Side-chain edits to a nanobody against a tetratricopeptide repeat protein

The target was a tetratricopeptide repeat-containing protein from Micrococcaceae.

Target sequence: MGLKDWPSAGFPGTALNPQTLLPEVVDEDKCEQALELSADPADHIFVLLARGLTAEAAEMAADARLTDPESVRLQVLDAEVLRATKHFDRAERLLKALLPEVAGTSVEAWIYQQLGKVYFSSGRYGPAAKSFSTALQQRVAAGADASAIYSSTVSLQRALDLAEST

Starting nanobody, numbered sequentially along the chain: ELQLVESGGGLVQAGGSLTVSCAASGFTDNIFYSGWSRQAPGKERELVAGILRGGIIIYADTVKGRFTISRDNAKNTLYLQMNSLKPEDTAMYYCARSKSPRVLVSGEYDYWGQGTQVTVSG

Computed backbone of the complex, before any changes:
Amino acid sequence: MGLKDWPSAGFPGTALNPQTLLPEVVDEDKCEQALELSADPADHIFVLLARGLTAEAAEMAADARLTDPESVRLQVLDAEVLRATKHFDRAERLLKALLPEVAGTSVEAWIYQQLGKVYFSSGRYGPAAKSFSTALQQRVAAGADASAIYSSTVSLQRALDLAEST
Amino acid sequence: ELQLVESGGGLVQAGGSLTVSCAASGFTDNIFYSGWSRQAPGKERELVAGILRGGIIIYADTVKGRFTISRDNAKNTLYLQMNSLKPEDTAMYYCARSKSPRVLVSGEYDYWGQGTQVTVSG
């Protein structure tokens, strides 16, 4: 799969690496232009994570929580910090605790997508595929945008490939 | 050389049920998606239901809870059981298959049937 076929990762200039299932900055100018226009610290935290600057992202996330401690988006970014630092059980618990609060909304599918990434990073490809399929099923049923559906589809395919080869 | 042939369409009353079938002949490997799409007059074709690699089932929001997709591998046949039918479900129903995971957003399928008409009155 060539770079032009990578799913969007949800922020301008970022894409999902179809092998690692992690966001990467693939268009620096587009990403920086979008960051200059953003007042949302969550966008900056996301891009730091996509660059692999996890410690800096964790510091920014801690500061952002002081202003908005109930933000679901910031809590998901906290789980991504935990995943990136290999605290997989904590990341899983945090994300699962959010599910009741977002049930029936488009955020629920997003939580299942992030759970899939946690399972995938920990080498649990069966559970990853199950979480990605739940996200995909909800996104298709809800008529989500093309990029969200495609990212779940690519993630599912990758998890199935690794589950079948192990 | 995979060929897909739909059958089972017809006229049904609102609230009724109908099952459409898609028989496949020939062979192809590496199928990612097998499913149903529909097109009503003057509207774009839309995905209805699909079975993905790994047995993962997806539904469009307009049919979830009312329609059930299933497959009989021994007969190489795909089914769509349609319950609680509404006039809005009136369309030509096509079965389709694709090797590409992009199909869910592109709508470009590798193999198509000729379609079977479902008309819901009342």

All structures and binding outcomes were computed from modelled interfaces, not measured.

The first variant combined the binder edits Y59G in CDR2 and D110E in CDR3. Y59 had only grazed target V140 and A141, and D110 had no lasting target contact. Judged against the starting design, the pair conferred improved predicted binding and became the baseline. G59 still grazed the same residues and E110 found no steady partner, although binder R102 gained a hydrogen bond to the backbone of target D5. The edited residues' own contacts did not explain the gain, and neither edit could be credited alone.

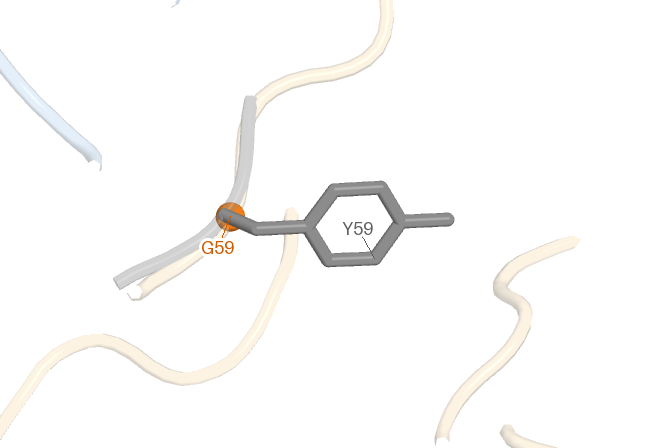
Y59G, with no target residue near enough to draw; close-ups show old side chains in gray, new ones in orange and target residues in blue. These views use one predicted model apiece and draw its polar contacts as dashes; the discussion ignores those that don't recur across predictions.

P101H replaced a CDR3 proline that rested against target Q157. With this edit, predicted binding came out about equal to the baseline, so proline stayed. Histidine kept the contact and added a hydrogen bond to Q157, while binder R102 lost its bond to the target D5 backbone. The gain and loss may have cancelled.

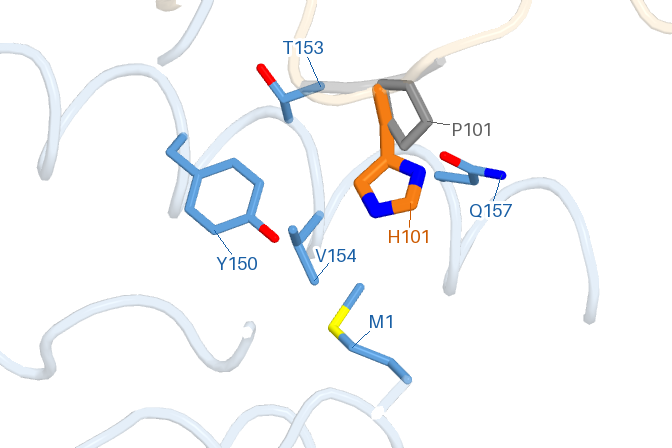
P101H beside target M1, Y150, T153, V154 and Q157.

R53K and R102K changed two binder arginines together. R53, in CDR2, had touched target L160 and formed salt bridges with D161 and E164. R102, in CDR3, had made a salt bridge with target D5, hydrogen-bonded to its backbone, and met Y150 through both packing and a hydrogen bond. This variant was predicted to bind less tightly than the baseline and was dropped. Both lysines kept the salt bridges, but the hydrogen bonds at 102 disappeared. Charge alone was apparently insufficient at one or both positions.

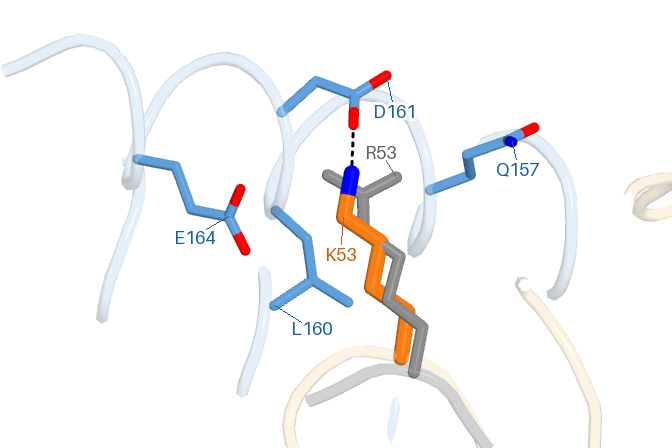
R53K beside target Q157, L160, D161 and E164.

I56L altered a CDR2 residue that lay against target S133, Q137 and L156. The predicted change in binding was an increase, and L56 joined the baseline. Leucine contacted target L136 and Q137. Binder F32 now reached target Q157, and binder P101 reached Y150 and V154, while binder I57 lost its backbone hydrogen bond to Q137 and I58 lost its packing there and on V140. Moving the branch one carbon outward may have let the loops settle differently on the target helices.

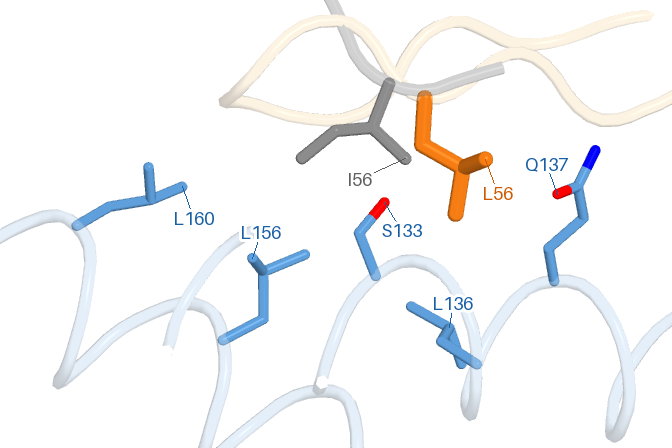
I56L among target S133, L136, Q137, L156 and L160.

F32Q replaced the CDR1 phenylalanine that touched target T153 and Q157. Given this edit, the binder was expected to bind far worse than the baseline, and F32 stayed. The variant could not be placed reliably on the target, leaving no contacts to interpret. A flexible polar amide was plausibly a poor substitute for a broad nonpolar ring.

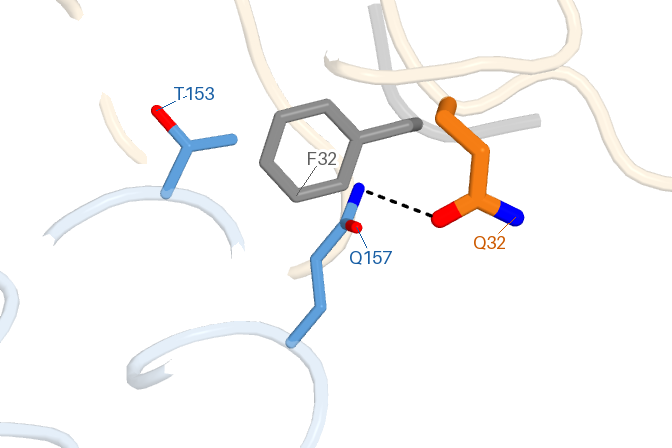
F32Q with target T153 and Q157.

R53F and L56K came together in CDR2, where R53 had engaged target L160, D161 and E164, and L56 had touched target L136 and Q137. Predicted binding after these edits was far worse than that of the baseline, and neither was kept. No dependable binding arrangement emerged. Removing a charge beside two acids, putting one beside a leucine, or both could have been responsible.

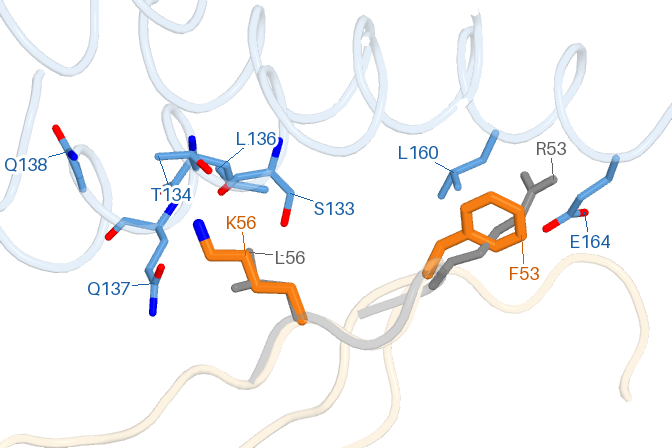
R53F and L56K laid onto the earlier design's pose, with target residues including L136, Q137, L160 and E164.

F32I put an aliphatic side chain where the binder's ring had met target T153 and Q157. Judged against the baseline, it conferred diminished predicted binding and was set aside. Isoleucine touched Q157 but not T153, while binder L104 gained target I149. The smaller side chain probably supplied nonpolar surface without the ring's reach.

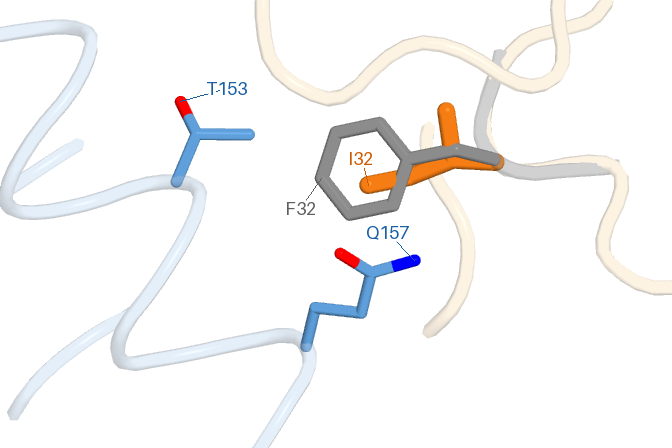
F32I with target T153 and Q157.

P101L replaced the CDR3 proline, which in this baseline lay against target Y150, T153 and V154 and made a backbone hydrogen bond to T153. With this edit, predicted binding came out stronger, and L101 entered the baseline. Leucine covered T153, V154 and Q157. Binder R53 gained a hydrogen bond to target Q157, and binder F32 lost contact with it. Leucine's longer nonpolar side chain likely fitted this helix face well.

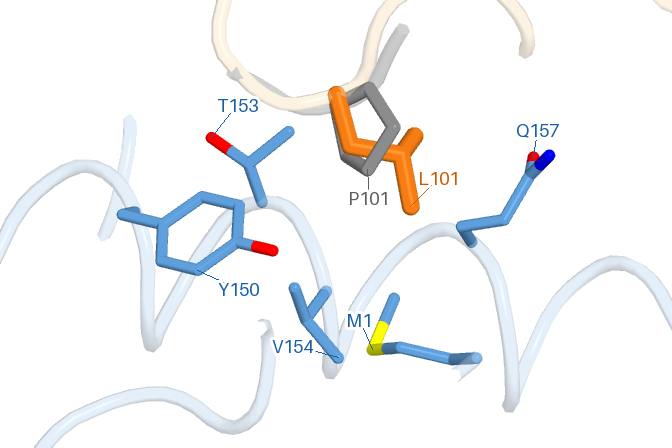
P101L beside target M1, Y150, T153, V154 and Q157.

L101I exchanged that leucine, seated on target T153, V154 and Q157, for its isomer. The variant was predicted to bind less tightly than the baseline and was not kept. Isoleucine touched target Y150 and Q157, and binder R53 lost its hydrogen bond to Q157. New contacts from binder I57 to target Q137 and from binder D61 to target A141 did not compensate. Shape seemed to matter, since branching next to the backbone restricts where a side chain can lie.

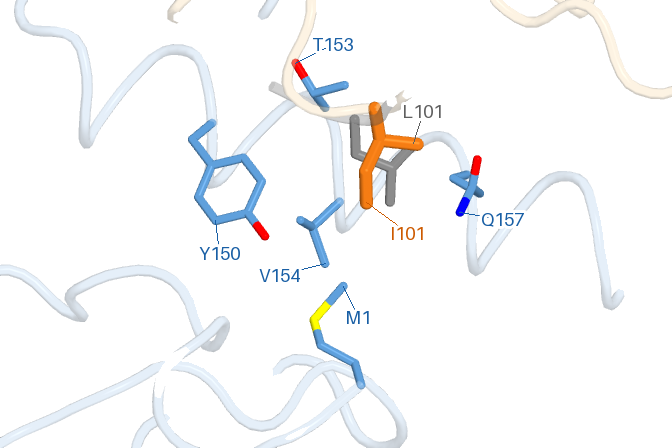
L101I beside target M1, Y150, T153, V154 and Q157.

R102K, now alone, changed the CDR3 arginine that paired with target D5 and leaned on Y150. The predicted change in binding was a large decrease from the baseline, so arginine remained. Lysine kept both the salt bridge and the Y150 contact, so the contacts did not explain the loss. Arginine's flat guanidinium group may have suited a carboxylate and an aromatic ring better than lysine's compact amine.

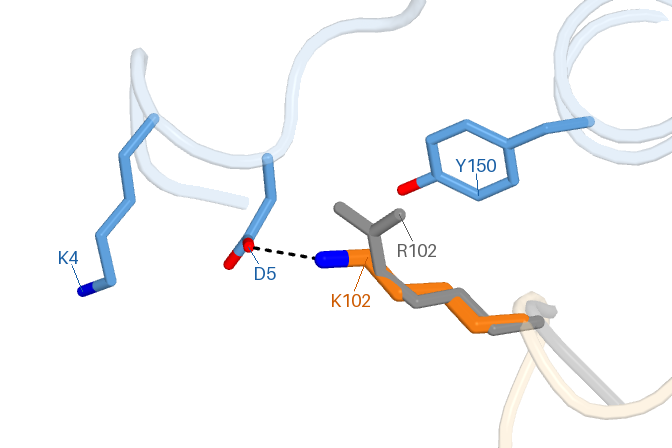
R102K with target K4, D5 and Y150.

R53Q neutralized the CDR2 arginine that hydrogen-bonded to target Q157, lay along Q157 and L160, and paired with D161 and E164. Given this edit, the binder was expected to bind far worse, and the baseline stood. Glutamine retained only the hydrogen bond, and binder L101 lost target V154. Glutamine probably lacked both the length and the charge for this acidic patch.

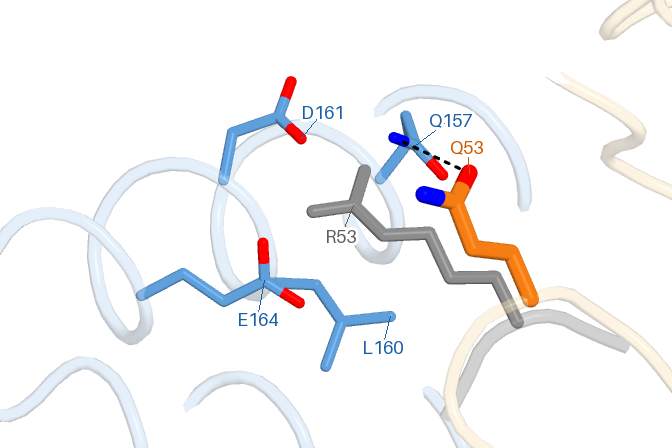
R53Q beside target Q157, L160, D161 and E164.

L56Q placed an amide where the CDR2 leucine had touched target L136 and Q137. Predicted binding after the edit was far worse than that of the baseline, and leucine stayed. Glutamine contacted target S133 and L156 instead, and binder I57 and I58 regained target Q137. This resembled the earlier isoleucine arrangement, suggesting that nonpolar contact with target L136 was leucine's advantage.

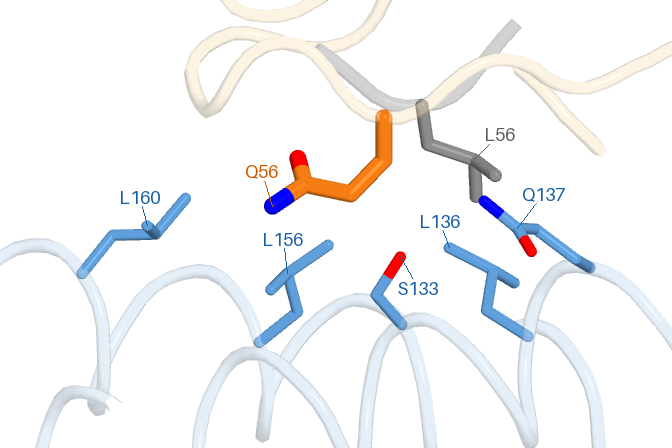
L56Q among target S133, L136, Q137, L156 and L160.

L101H put a polar ring where the CDR3 leucine had covered target T153, V154 and Q157. Judged against the baseline, it conferred greatly diminished predicted binding and was dropped. Histidine touched target M1 and Q157, and leaving T153 and V154 likely cost it. A residue that had matched proline thus fell well short of leucine.

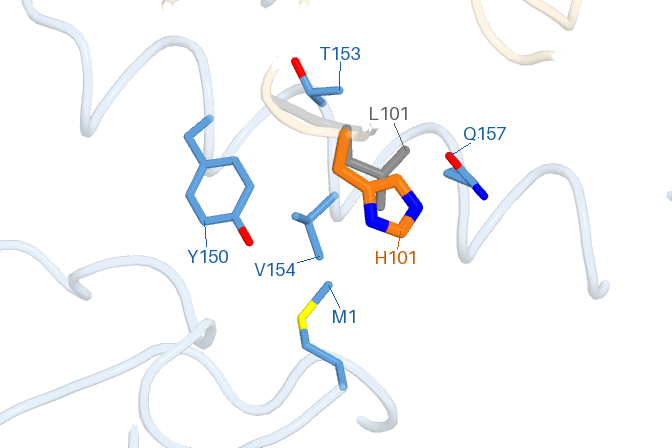
L101H beside target M1, Y150, T153, V154 and Q157.

L101P and E110D restored two starting CDR3 residues. L101 had contacted target T153, V154 and Q157, while E110 had no steady partner. With both edits, predicted binding came out weaker than for the baseline, which was retained. Proline touched the same three residues and made a backbone hydrogen bond to T153, and D110 remained unengaged. However, binder R53 lost its hydrogen bond to Q157, and binder L104 lost target L136. The result agreed with the earlier gain from P101L alone, though E110D may have contributed.

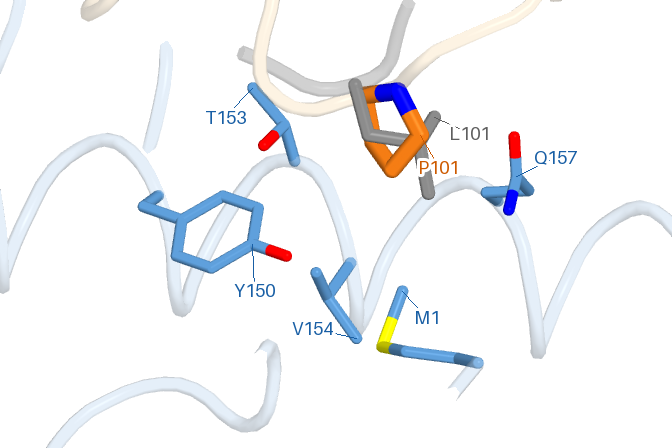
L101P beside target M1, Y150, T153, V154 and Q157.

F32Q was made again, now with the CDR1 ring touching only target T153. Given this edit, the binder was expected to bind far worse than the baseline, and F32 was kept. Once more the variant had no reliable placement, suggesting that the ring mattered more than its modest contact implied, perhaps by supporting the neighboring loops.

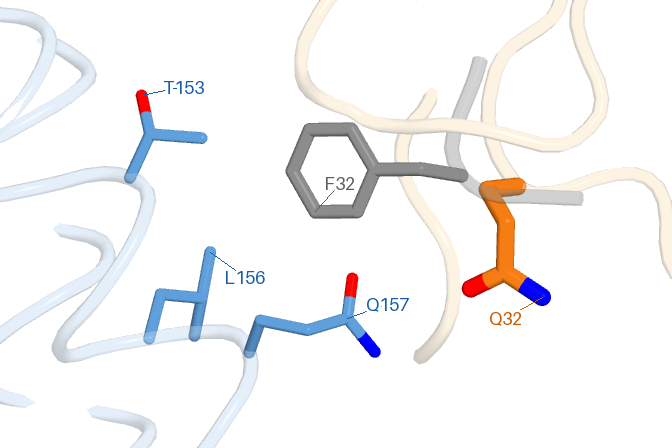
F32Q with target T153, L156 and Q157.

The best design carried Y59G, D110E, I56L and P101L. It was predicted to bind far better than the start, and its interface was modelled with confidence.

Final sequence: ELQLVESGGGLVQAGGSLTVSCAASGFTDNIFYSGWSRQAPGKERELVAGILRGGLIIGADTVKGRFTISRDNAKNTLYLQMNSLKPEDTAMYYCARSKSLRVLVSGEYEYWGQGTQVTVSG

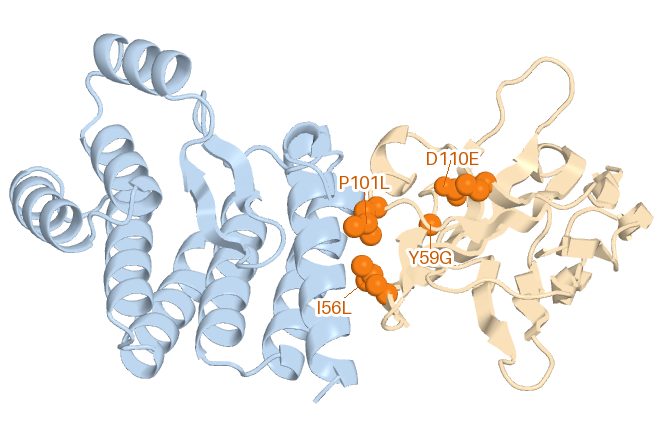
The final complex, with the target pale blue, the binder pale orange and side chains that differ from the start as orange spheres.

Against this target, the predictions favored closely fitted nonpolar side chains on the helices and arginines at the acidic sites. The preferred binder residues were phenylalanine at 32 against target T153, leucine at 56 against L136 and Q137, and leucine at 101 across T153, V154 and Q157. Arginine was favored at 53 for target Q157, L160, D161 and E164, and at 102 for target D5 and Y150. Binder I58, L104 and V105 added nonpolar contacts but were never varied, and the separate value of G59 and E110 remained unresolved. The predictions argued against glutamine at 32, 53 or 56, lysine at 102, histidine or proline at 101, and even isoleucine at 32, 56 or 101, where shape appeared to matter along with hydrophobicity.